# Fitting an antibody to a charged helical face of an FrmR family regulator

A helical surface rich in charges and amides poses an awkward problem: its polar groups are already well served by water, and a binder must replace the hydration it takes away. Here that surface belonged to a DNA-binding FrmR family transcriptional regulator from Seleniivibrio, possibly a single domain of the protein, and the binder was an antibody Fv.

Target sequence: MEQKANEEIVKRLQRANGHLSKVIEMIMEGDADIDVAQQMQAVSKAVINAKNLYIRNSIDSRLEGSAARDLAELSKFL

Starting Fv: VH: QVQLTESGPGLVAPSQSLSITCTVSGFSLSRSVVHWVRQPPGKGLEWLVVIYNHDFTEYNSALKSRLSISKDNSKSQVFLKMNSLQTDDTAMYYCARHGSTLYWGQGTTLTVSS VL: DIELTQSPATLSVTPGDSVSLSCRASQSIDRNLHWYQQKSHESPRLLIKYASQLVSGIPSRFSGSGSGTDFTLSINSVETEDFGMYFCQQDKDIPLTFGGGTKLEIK

Computed backbone of the complex, before any changes:
């Protein structure tokens, strides 16, 4: 149950980690500021998206029945 | 300067296994992302596998039952293994470091033939 | 998987002509599109990175444009050494994918 959901989140975070390594190398190689900023923003978005998915899954697993659905709807506004 | 050099067996019989080594220099393998890519004669490039700086790996889904990748950071080497070779596995095999873009090795040819 | 579709498959031109090569992605890849030249039996040579950034040492007759899904490589006044294959490549997402190529050949 939680192991499959956690596997997807771990995969997304591992990809973001590798992408962050790429951004570090871009900075060390002196790549264009705009290209570095765009890649850094992509990493940030990937981590935020993984965080949001993790939080939503954690809320859903703790709440059962109709209350879980309501709380998941409200979390869309965070 | 970044360098990647592939070395492999050249000629292998069908059903056998491939082992190719990518030897790198000019960068830290433990902080790098490395891919394998192949190109059959006269055809396009096909991505095979990646190994990340933290040893996580991802495989081409069509080939993943036959592929494995590993590395030895202390020897600056990345290893590609492919099982159950067939003639359509004949290709140029490249390793590439993924920095800002791909930095390619010169490639090594694999011919699968009886 | 992100599919890259290159067109045309072949361009037949005379040296001095100017050409444009197209690469279209099946979904947005932002600016994570790179252009390569490949001559027979050689590894790919990077020309343009991040859609439009000319690589050091590449002649200024090469340029790139586009973002999202539609990308163009332009060669202003083709020279004889420019004939060969041209590929686009994306690294927005895994798996990395490559276009099928455009062959630039002498007319």
């Amino acid at each position: 149950m939680e192991q499959k959901a956690n596997e997807e989140i771990v995969k997304r975070l591992q990809r973001a980690n590798g992408h962050l390594s790429k951004v570090i190398e871009m900075i060390m190689e002196g790549d264009a500021d705009i290209d570095v900023a765009q890649q850094m923003q992509a990493v940030s978005k990937a981590v935020i998206n993984a965080k949001n998915l993790y939080i939503r899954n954690s809320i859903d697993s703790r709440l059962e029945g109709s209350a879980a659905r309501d709380l998941a709807e409200l979390s869309k506004f965070l | 300067q970044v360098q990647l050099t592939e070395s492999g067996p050249g000629l292998v019989a069908p059903s056998q296994s491939l082992s190719i080594t990518c030897t790198v220099s000019g960068f830290s393998l433990s902080r790098s992302v490395v891919h394998w890519v192949r190109q059959p004669p006269g055809k396009g490039l096909e991505w095979l596998v990646v190994i990340y700086n933290h040893d996580f790996t991802e495989y081409n889904s069509a080939l993943k039952s036959r592929l494995s990748i590993s590395k030895d950071n202390s020897k600056s080497q990345v290893f590609l293994k492919m099982n159950s070779l067939q003639t359509d596995d004949t290709a140029m095999y490249y390793c590439a470091r993924h920095g800002s873009t791909l930095y390619w090795g010169q490639g090594t040819t694999l011919t699968v033939s009886s | 998987d992100i599919e890259l579709t290159q067109s045309p498959a072949t361009l037949s031109v005379t040296p001095g002509d100017s050409v444009s090569l197209s690469c279209r992605a099946s979904q947005s890849i932002d600016r994570n599109l790179h252009w390569y030249q490949q001559k027979s039996h050689e590894s790919p040579r990077l020309l343009i990175k991040y859609a439009s950034q000319l690589v050091s040492g590449i002649p200024s007759r090469f340029s790139g444009s586009g973002s999202g899904t539609d990308f163009t490589l332009s060669i202003n006044s083709v020279e004889t050494e420019d004939f060969g294959m041209y590929f686009c490549q994306q690294d927005k997402d895994i798996p990395l994918t490559f276009g099928g190529g455009t062959k630039l050949e002498i007319k």

All structures were modelled, and every verdict on binding came from a computed assessment of the interface, not from experiment. Antibody residues carry H: or L: for the heavy or light chain and are numbered sequentially along each; target residues have no prefix. Each step was compared with the parent, the best design up to that point.

The site ran from basic Lys11, Arg15 and Lys22, with Gly18 among them, past Met26 to acidic Glu25, Glu29, Asp31 and Asp35.

## Step 1: H:Thr58, H:Ser97 and L:Lys31

Threonine went in place of H:Glu58, serine in place of H:Arg97 and lysine in place of L:Arg31. The originals formed salt bridges with Arg15, with Glu25 and Glu29, and with Asp35, respectively. The calculation strongly disfavored the variant, and the parent stayed. No reliable pose emerged. Removing two charges probably cost important anchors, though no single substitution could be blamed.

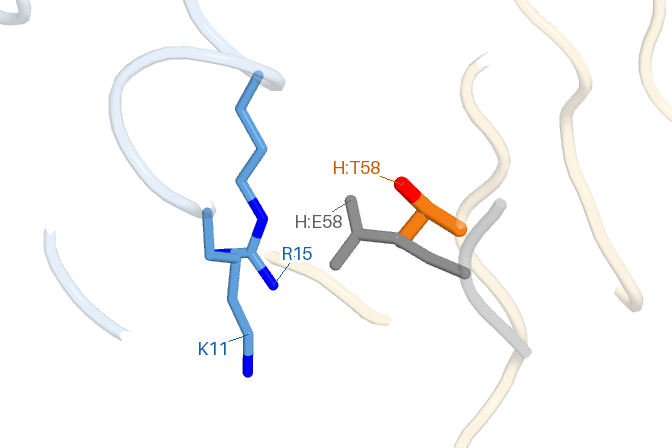
Threonine in place of H:Glu58, overlaid on the parent's pose near Lys11 and Arg15, with the old side chain gray, the new orange and target residues blue. Here and below, any dashes link polar atoms that lie close in one sampled model; the text follows the consensus of the predictions, so the two can differ.

## Step 2: H:Gln53, H:Lys54 and L:Arg53

This step put glutamine in place of H:Asn53, lysine in place of H:His54 and arginine in place of L:Gln53. The histidine had hydrogen-bonded to Asn17 and the Gln14 backbone; the asparagine only brushed Asn17, Gly18 and Ser21, and the glutamine Ala32 and Asp35. The trio was predicted to boost binding and became the parent.

H:Gln53 hydrogen-bonded to Ser21 and the Asn17 backbone, while L:Arg53 lay against Ala32 and paired with Asp35. Their longer reach plausibly outweighed the lost histidine bonds, since H:Lys54 merely grazed Gln14.

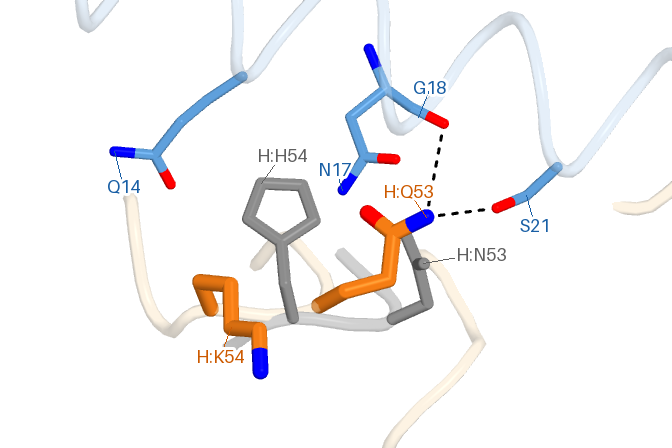
Glutamine in place of H:Asn53 and lysine in place of H:His54, with Gln14, Asn17, Gly18 and Ser21.

## Step 3: H:Asp33 and H:Asp100

Aspartate went in place of both H:Val33, which rested on Gly18, and H:Ser100, which touched Met26 and hydrogen-bonded to Glu29. The pair came out behind in the prediction and was dropped. H:Asp33 made little contact, and H:Asp100, despite a backbone hydrogen bond with Glu25, sat close to the negative charges of Glu25 and Asp31. Repulsion and lost nonpolar packing could both have contributed.

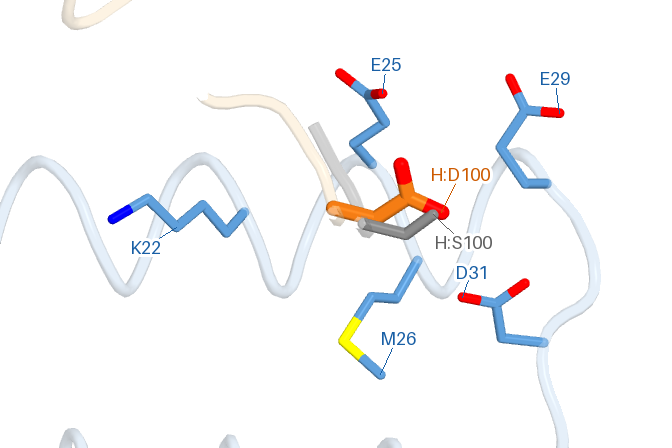
Aspartate in place of H:Ser100, with Lys22, Glu25, Met26, Glu29 and Asp31.

## Step 4: H:Asn31 and L:Val53

Next came asparagine in place of H:Arg31, which skimmed Ser21, and valine in place of L:Arg53, which met Ala32 and Asp35. Predicted binding was essentially unchanged, so the parent remained. The asparagine stayed peripheral and the valine found no lasting contact, suggesting that this salt bridge to Asp35 was dispensable.

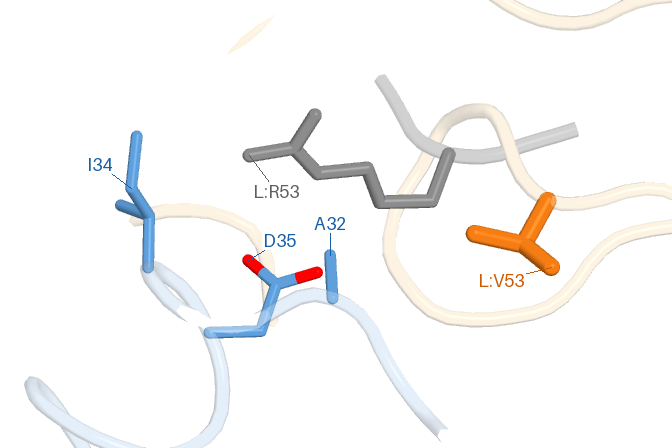
Valine in place of L:Arg53, with Ala32, Ile34 and Asp35.

## Step 5: H:Asp54 and H:Ser56

Aspartate in place of H:Lys54, which grazed Gln14, accompanied serine in place of H:Phe56, which covered Lys11 and Gln14. These were predicted to diminish binding and were not kept. The aspartate hardly engaged, and the serine reached only Gln14. Uncovering the hydrocarbon stem of Lys11 was a plausible cost, although the charge reversal might also have mattered.

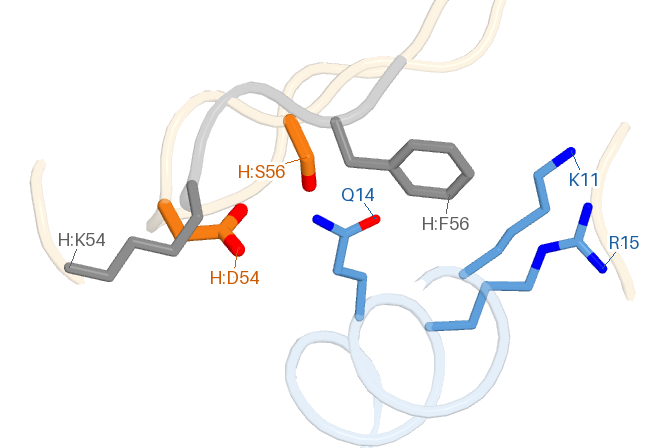
Serine in place of H:Phe56 and aspartate in place of H:Lys54, with Lys11, Gln14 and Arg15.

## Step 6: H:Gln98

The sole substitution was glutamine in place of H:His98, a CDR-H3 residue in faint contact with Lys22. The calculation favored it, and it was carried forward. The glutamine hydrogen-bonded to the backbone of Gly18, while H:Ser100 switched from Glu29 to Asp31. Glycine leaves a helix backbone exposed, and a flexible amide probably reached it more easily than a rigid ring.

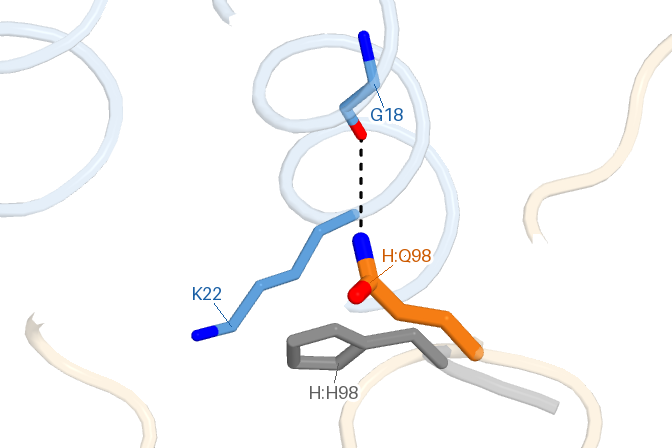
Glutamine in place of H:His98, with Gly18 and Lys22.

## Step 7: H:Tyr33

Tyrosine went in place of H:Val33, which lay against Gly18. It came out far behind in the prediction and was discarded. The ring made hydrogen bonds to Gln14 and Asn17, but H:Tyr52 lost Arg15 and H:Gln53 lost Ser21. Its bulk apparently disturbed the fit of CDR-H2 more than the new bonds could repay.

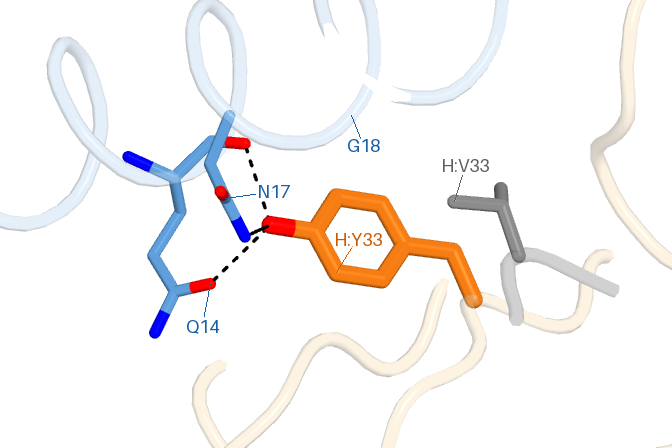
Tyrosine in place of H:Val33, with Gln14, Asn17 and Gly18.

## Step 8: H:Leu56 and L:Trp50

Leucine in place of H:Phe56, then touching Lys11, Gln14 and Arg15, was combined with tryptophan in place of L:Tyr50, which lay on Lys22, Met26 and Asp35. The pair came out ahead in the prediction and became the parent.

Leucine still covered Lys11 and Gln14. Tryptophan kept the tyrosine's partners, extended to Gln39 and hydrogen-bonded to Asp31, while L:Arg53 moved from Asp35 to the Gly30 backbone. A broader ring bearing a donor seemed well suited to this patch, but neither substitution was tested alone.

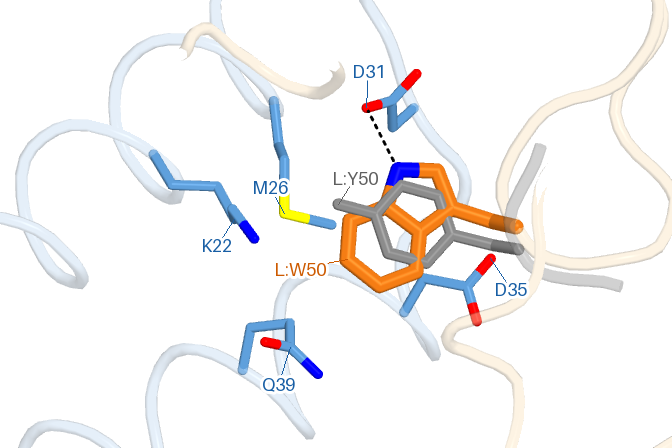
Tryptophan in place of L:Tyr50, with Lys22, Met26, Asp31, Asp35 and Gln39.

## Step 9: H:Gly55, H:Asp58 and L:Thr30

Glycine went in place of H:Asp55, aspartate in place of H:Glu58 and threonine in place of L:Asp30. The first skimmed Gln14, the second paired with Arg15 and the third had no steady partner. The prediction was about level, and the parent stood. The shorter acid still paired with Arg15 and the other two stayed marginal, which probably explained the tolerance.

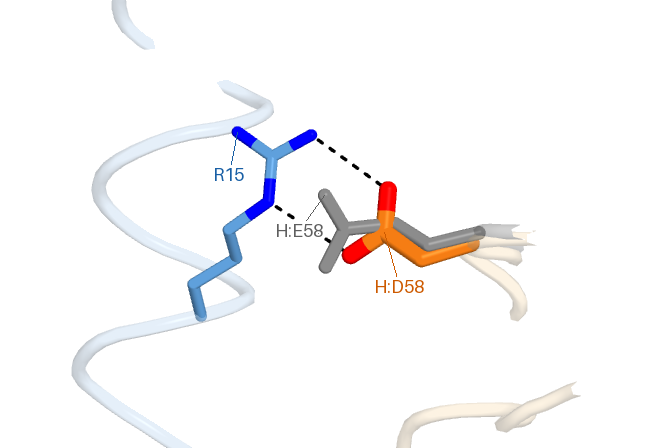
Aspartate in place of H:Glu58, with Arg15.

## Step 10: H:Met31, H:Arg54 and H:Arg56

Methionine in place of H:Arg31, at the fringe near Ser21, joined arginine in place of both H:Lys54, on Gln14, and H:Leu56, on Lys11 and Gln14. Together they were predicted to diminish binding sharply, so none was kept. The methionine lost touch and H:Arg54 only grazed Gln14. H:Arg56 still packed but brought positive charge beside Lys11, a likely though unisolated penalty.

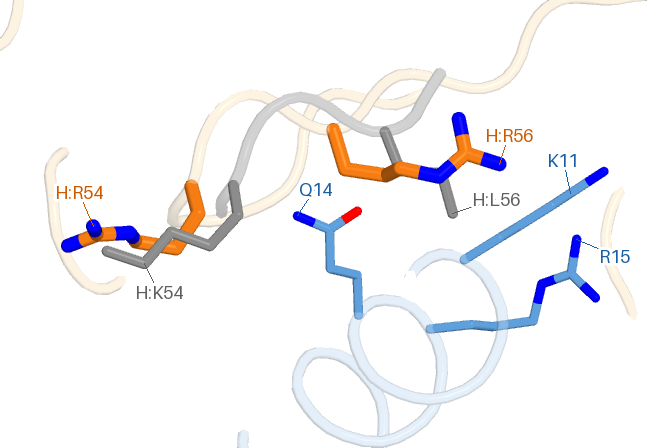
Arginine in place of H:Leu56 and H:Lys54, with Lys11, Gln14 and Arg15.

## Step 11: H:Ser31

Serine was tried in place of H:Arg31, which scarcely reached Ser21. The calculation had no real preference, and arginine stayed. Serine made the same faint contact, consistent with a position that contributed little.

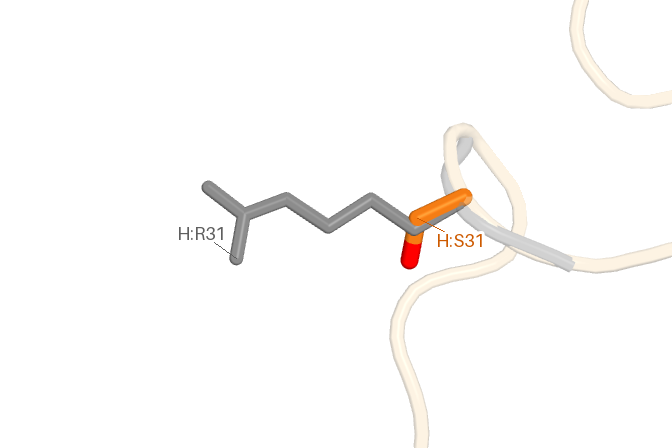
Serine in place of H:Arg31, with no target residue near enough to draw.

## Step 12: H:Asp58

Aspartate in place of H:Glu58, the partner of Arg15, was now tested alone. It drew level in the prediction and was not adopted. The salt bridge survived despite reduced packing, so charge appeared to matter more than length.

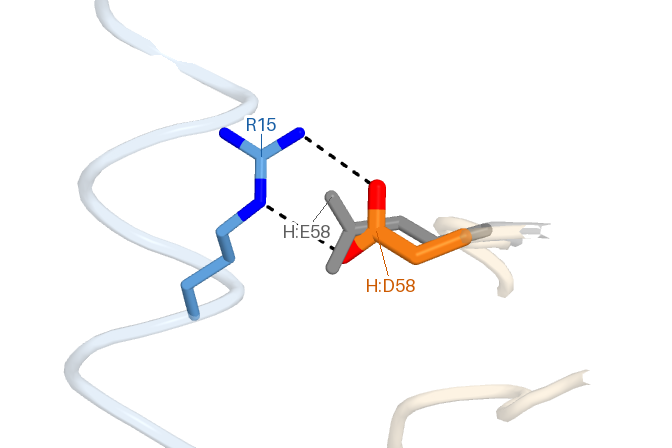
Aspartate in place of H:Glu58, beside Arg15.

## Step 13: H:Ile33, H:Arg54 and L:Val53

Isoleucine went in place of H:Val33, now just brushing Gly18; arginine in place of H:Lys54, on Gln14; and valine in place of L:Arg53, which met Gly30 and Asp31. The calculation disfavored the set, leaving the parent in place. H:Arg54 kept Gln14, but L:Val53 lost contact. H:Ile33 packed on Gly18 while H:Gln98 let go of Gly18 and Lys22, hinting at crowding.

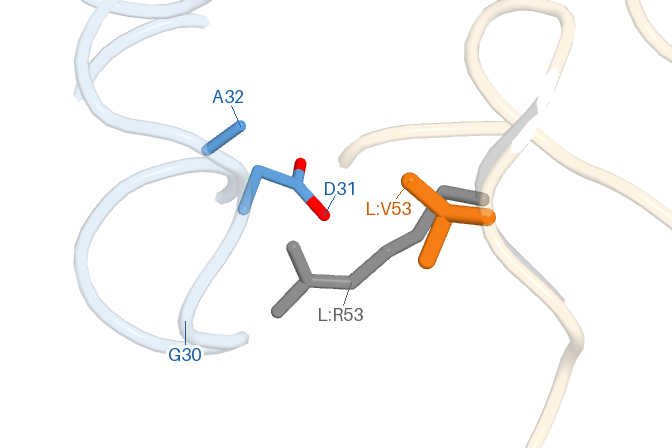
Valine in place of L:Arg53, with Gly30, Asp31 and Ala32.

## Step 14: L:Thr30

Threonine went in place of L:Asp30, which had no persistent target contact. Predicted binding hardly moved, and the parent was retained. Threonine found no partner either, as expected outside the interface.

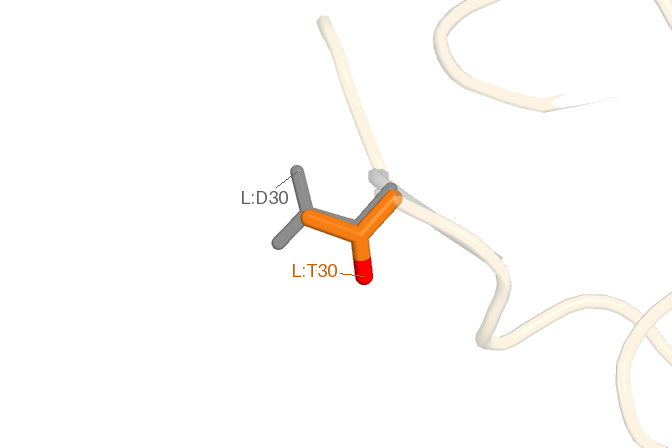
Threonine in place of L:Asp30, with no target residue within drawing range.

## Step 15: H:Glu56, H:Arg99 and L:Tyr53

This step put glutamate in place of H:Leu56, arginine in place of H:Gly99 and tyrosine in place of L:Arg53. The leucine had covered Lys11 and Gln14, the glycine had skirted Lys22 and Glu25, and the arginine had met Gly30 and Asp31. The variant fell far behind in the prediction and was set aside. Without a dependable pose, contacts could not explain why. The new charges looked complementary to the target, but H:Arg99 may have lacked room.

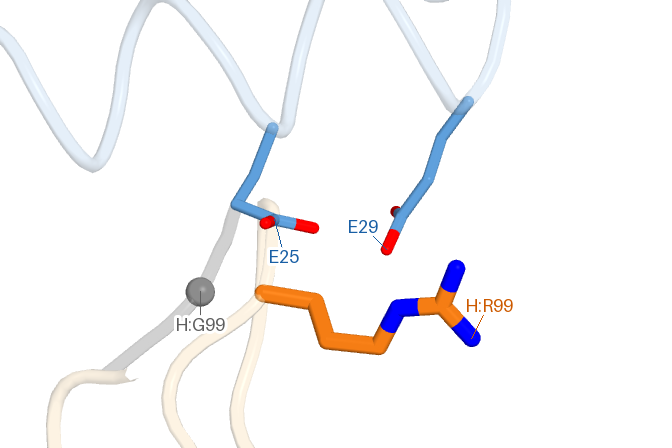
Arginine in place of H:Gly99, with Glu25 and Glu29.

## Step 16: H:Asp52

Aspartate went in place of H:Tyr52, whose ring lay on Arg15 and Gly18. This was predicted to diminish binding greatly, and tyrosine stayed. The aspartate made no stable contact, and H:Lys54 and H:Leu56 lost contacts too. The ring probably seated the whole loop, a job that a short acid could not do.

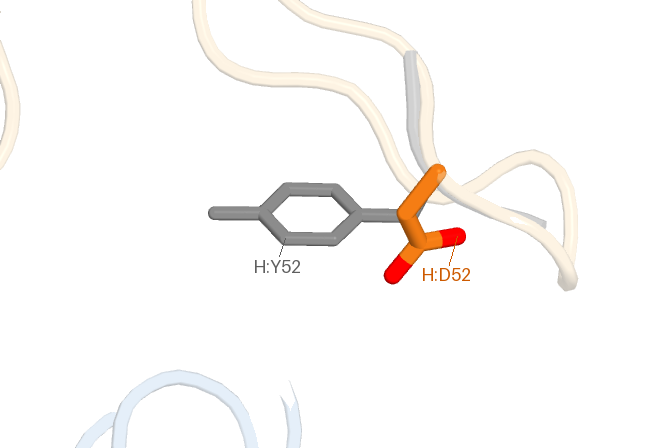
Aspartate in place of H:Tyr52, with the parent overlaid on the new pose and no target residue near enough to draw.

## Step 17: H:Ile33 and H:Glu55

Isoleucine in place of H:Val33, lightly touching Gly18, was paired with glutamate in place of H:Asp55, lightly touching Gln14. The calculation disfavored them, and neither was kept. The glutamate remained marginal. As in step 13, isoleucine packed on Gly18 and H:Gln98 lost both its partners, strengthening the inference that the two competed for space.

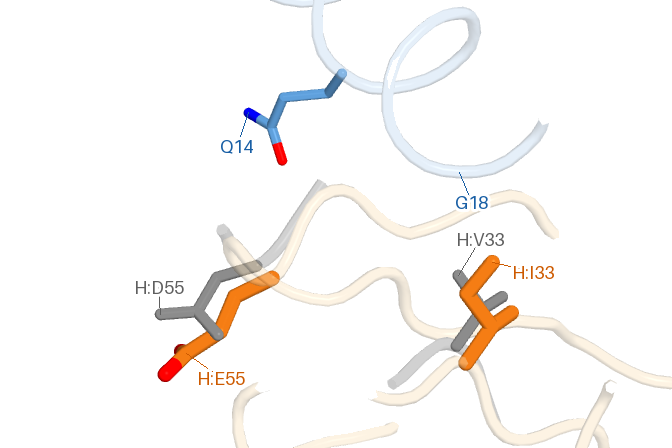
Isoleucine in place of H:Val33 and glutamate in place of H:Asp55, with Gln14 and Gly18.

## The resulting design

The best design came from step 8 and carried H:Gln53, H:Lys54, H:Leu56, H:Gln98, L:Trp50 and L:Arg53. Its interface was confidently modelled, and it came out far ahead of the starting Fv in the prediction.

Final Fv: VH: QVQLTESGPGLVAPSQSLSITCTVSGFSLSRSVVHWVRQPPGKGLEWLVVIYQKDLTEYNSALKSRLSISKDNSKSQVFLKMNSLQTDDTAMYYCARQGSTLYWGQGTTLTVSS VL: DIELTQSPATLSVTPGDSVSLSCRASQSIDRNLHWYQQKSHESPRLLIKWASRLVSGIPSRFSGSGSGTDFTLSINSVETEDFGMYFCQQDKDIPLTFGGGTKLEIK

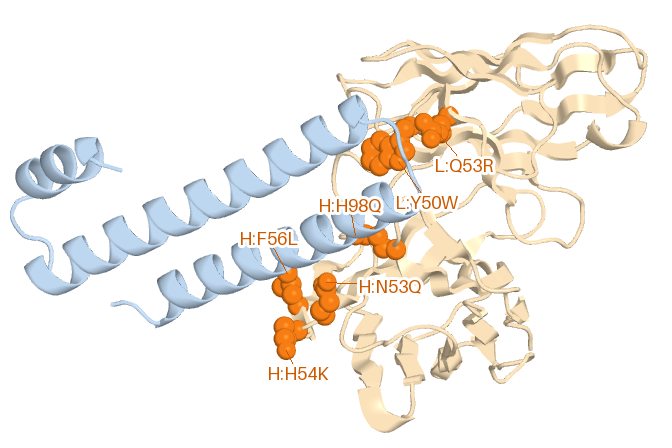
The final complex, with the target pale blue, the Fv pale orange and side chains that differ from the start as orange spheres.

## What this target wanted from a binder

The clearest preferences in the predictions centered on Gly18: the aromatic H:Tyr52 across it and Arg15, the amide of H:Gln98 at its backbone, and a compact valine at H:33. The favored designs also had a hydrophobic residue at H:56 over Lys11 and Gln14, glutamine at H:53 reaching Ser21, and tryptophan at L:50 over Met26 and its neighbors.

Complementary charges surrounded this core. Either acid at H:58 served Arg15, L:Asp91 met Lys22, and H:Arg97, L:Lys49 and L:Arg31 faced the acidic end, although none of these salt bridges was removed on its own. H:31 and L:30 tolerated change.

The calculation disfavored extra bulk at H:33 and loss of the H:52 ring. With less certainty, because the substitutions came in groups, it also argued against stripping the salt bridges, filling the space at H:Gly99, putting an acid at H:100, or placing a small polar or charged side chain at H:56.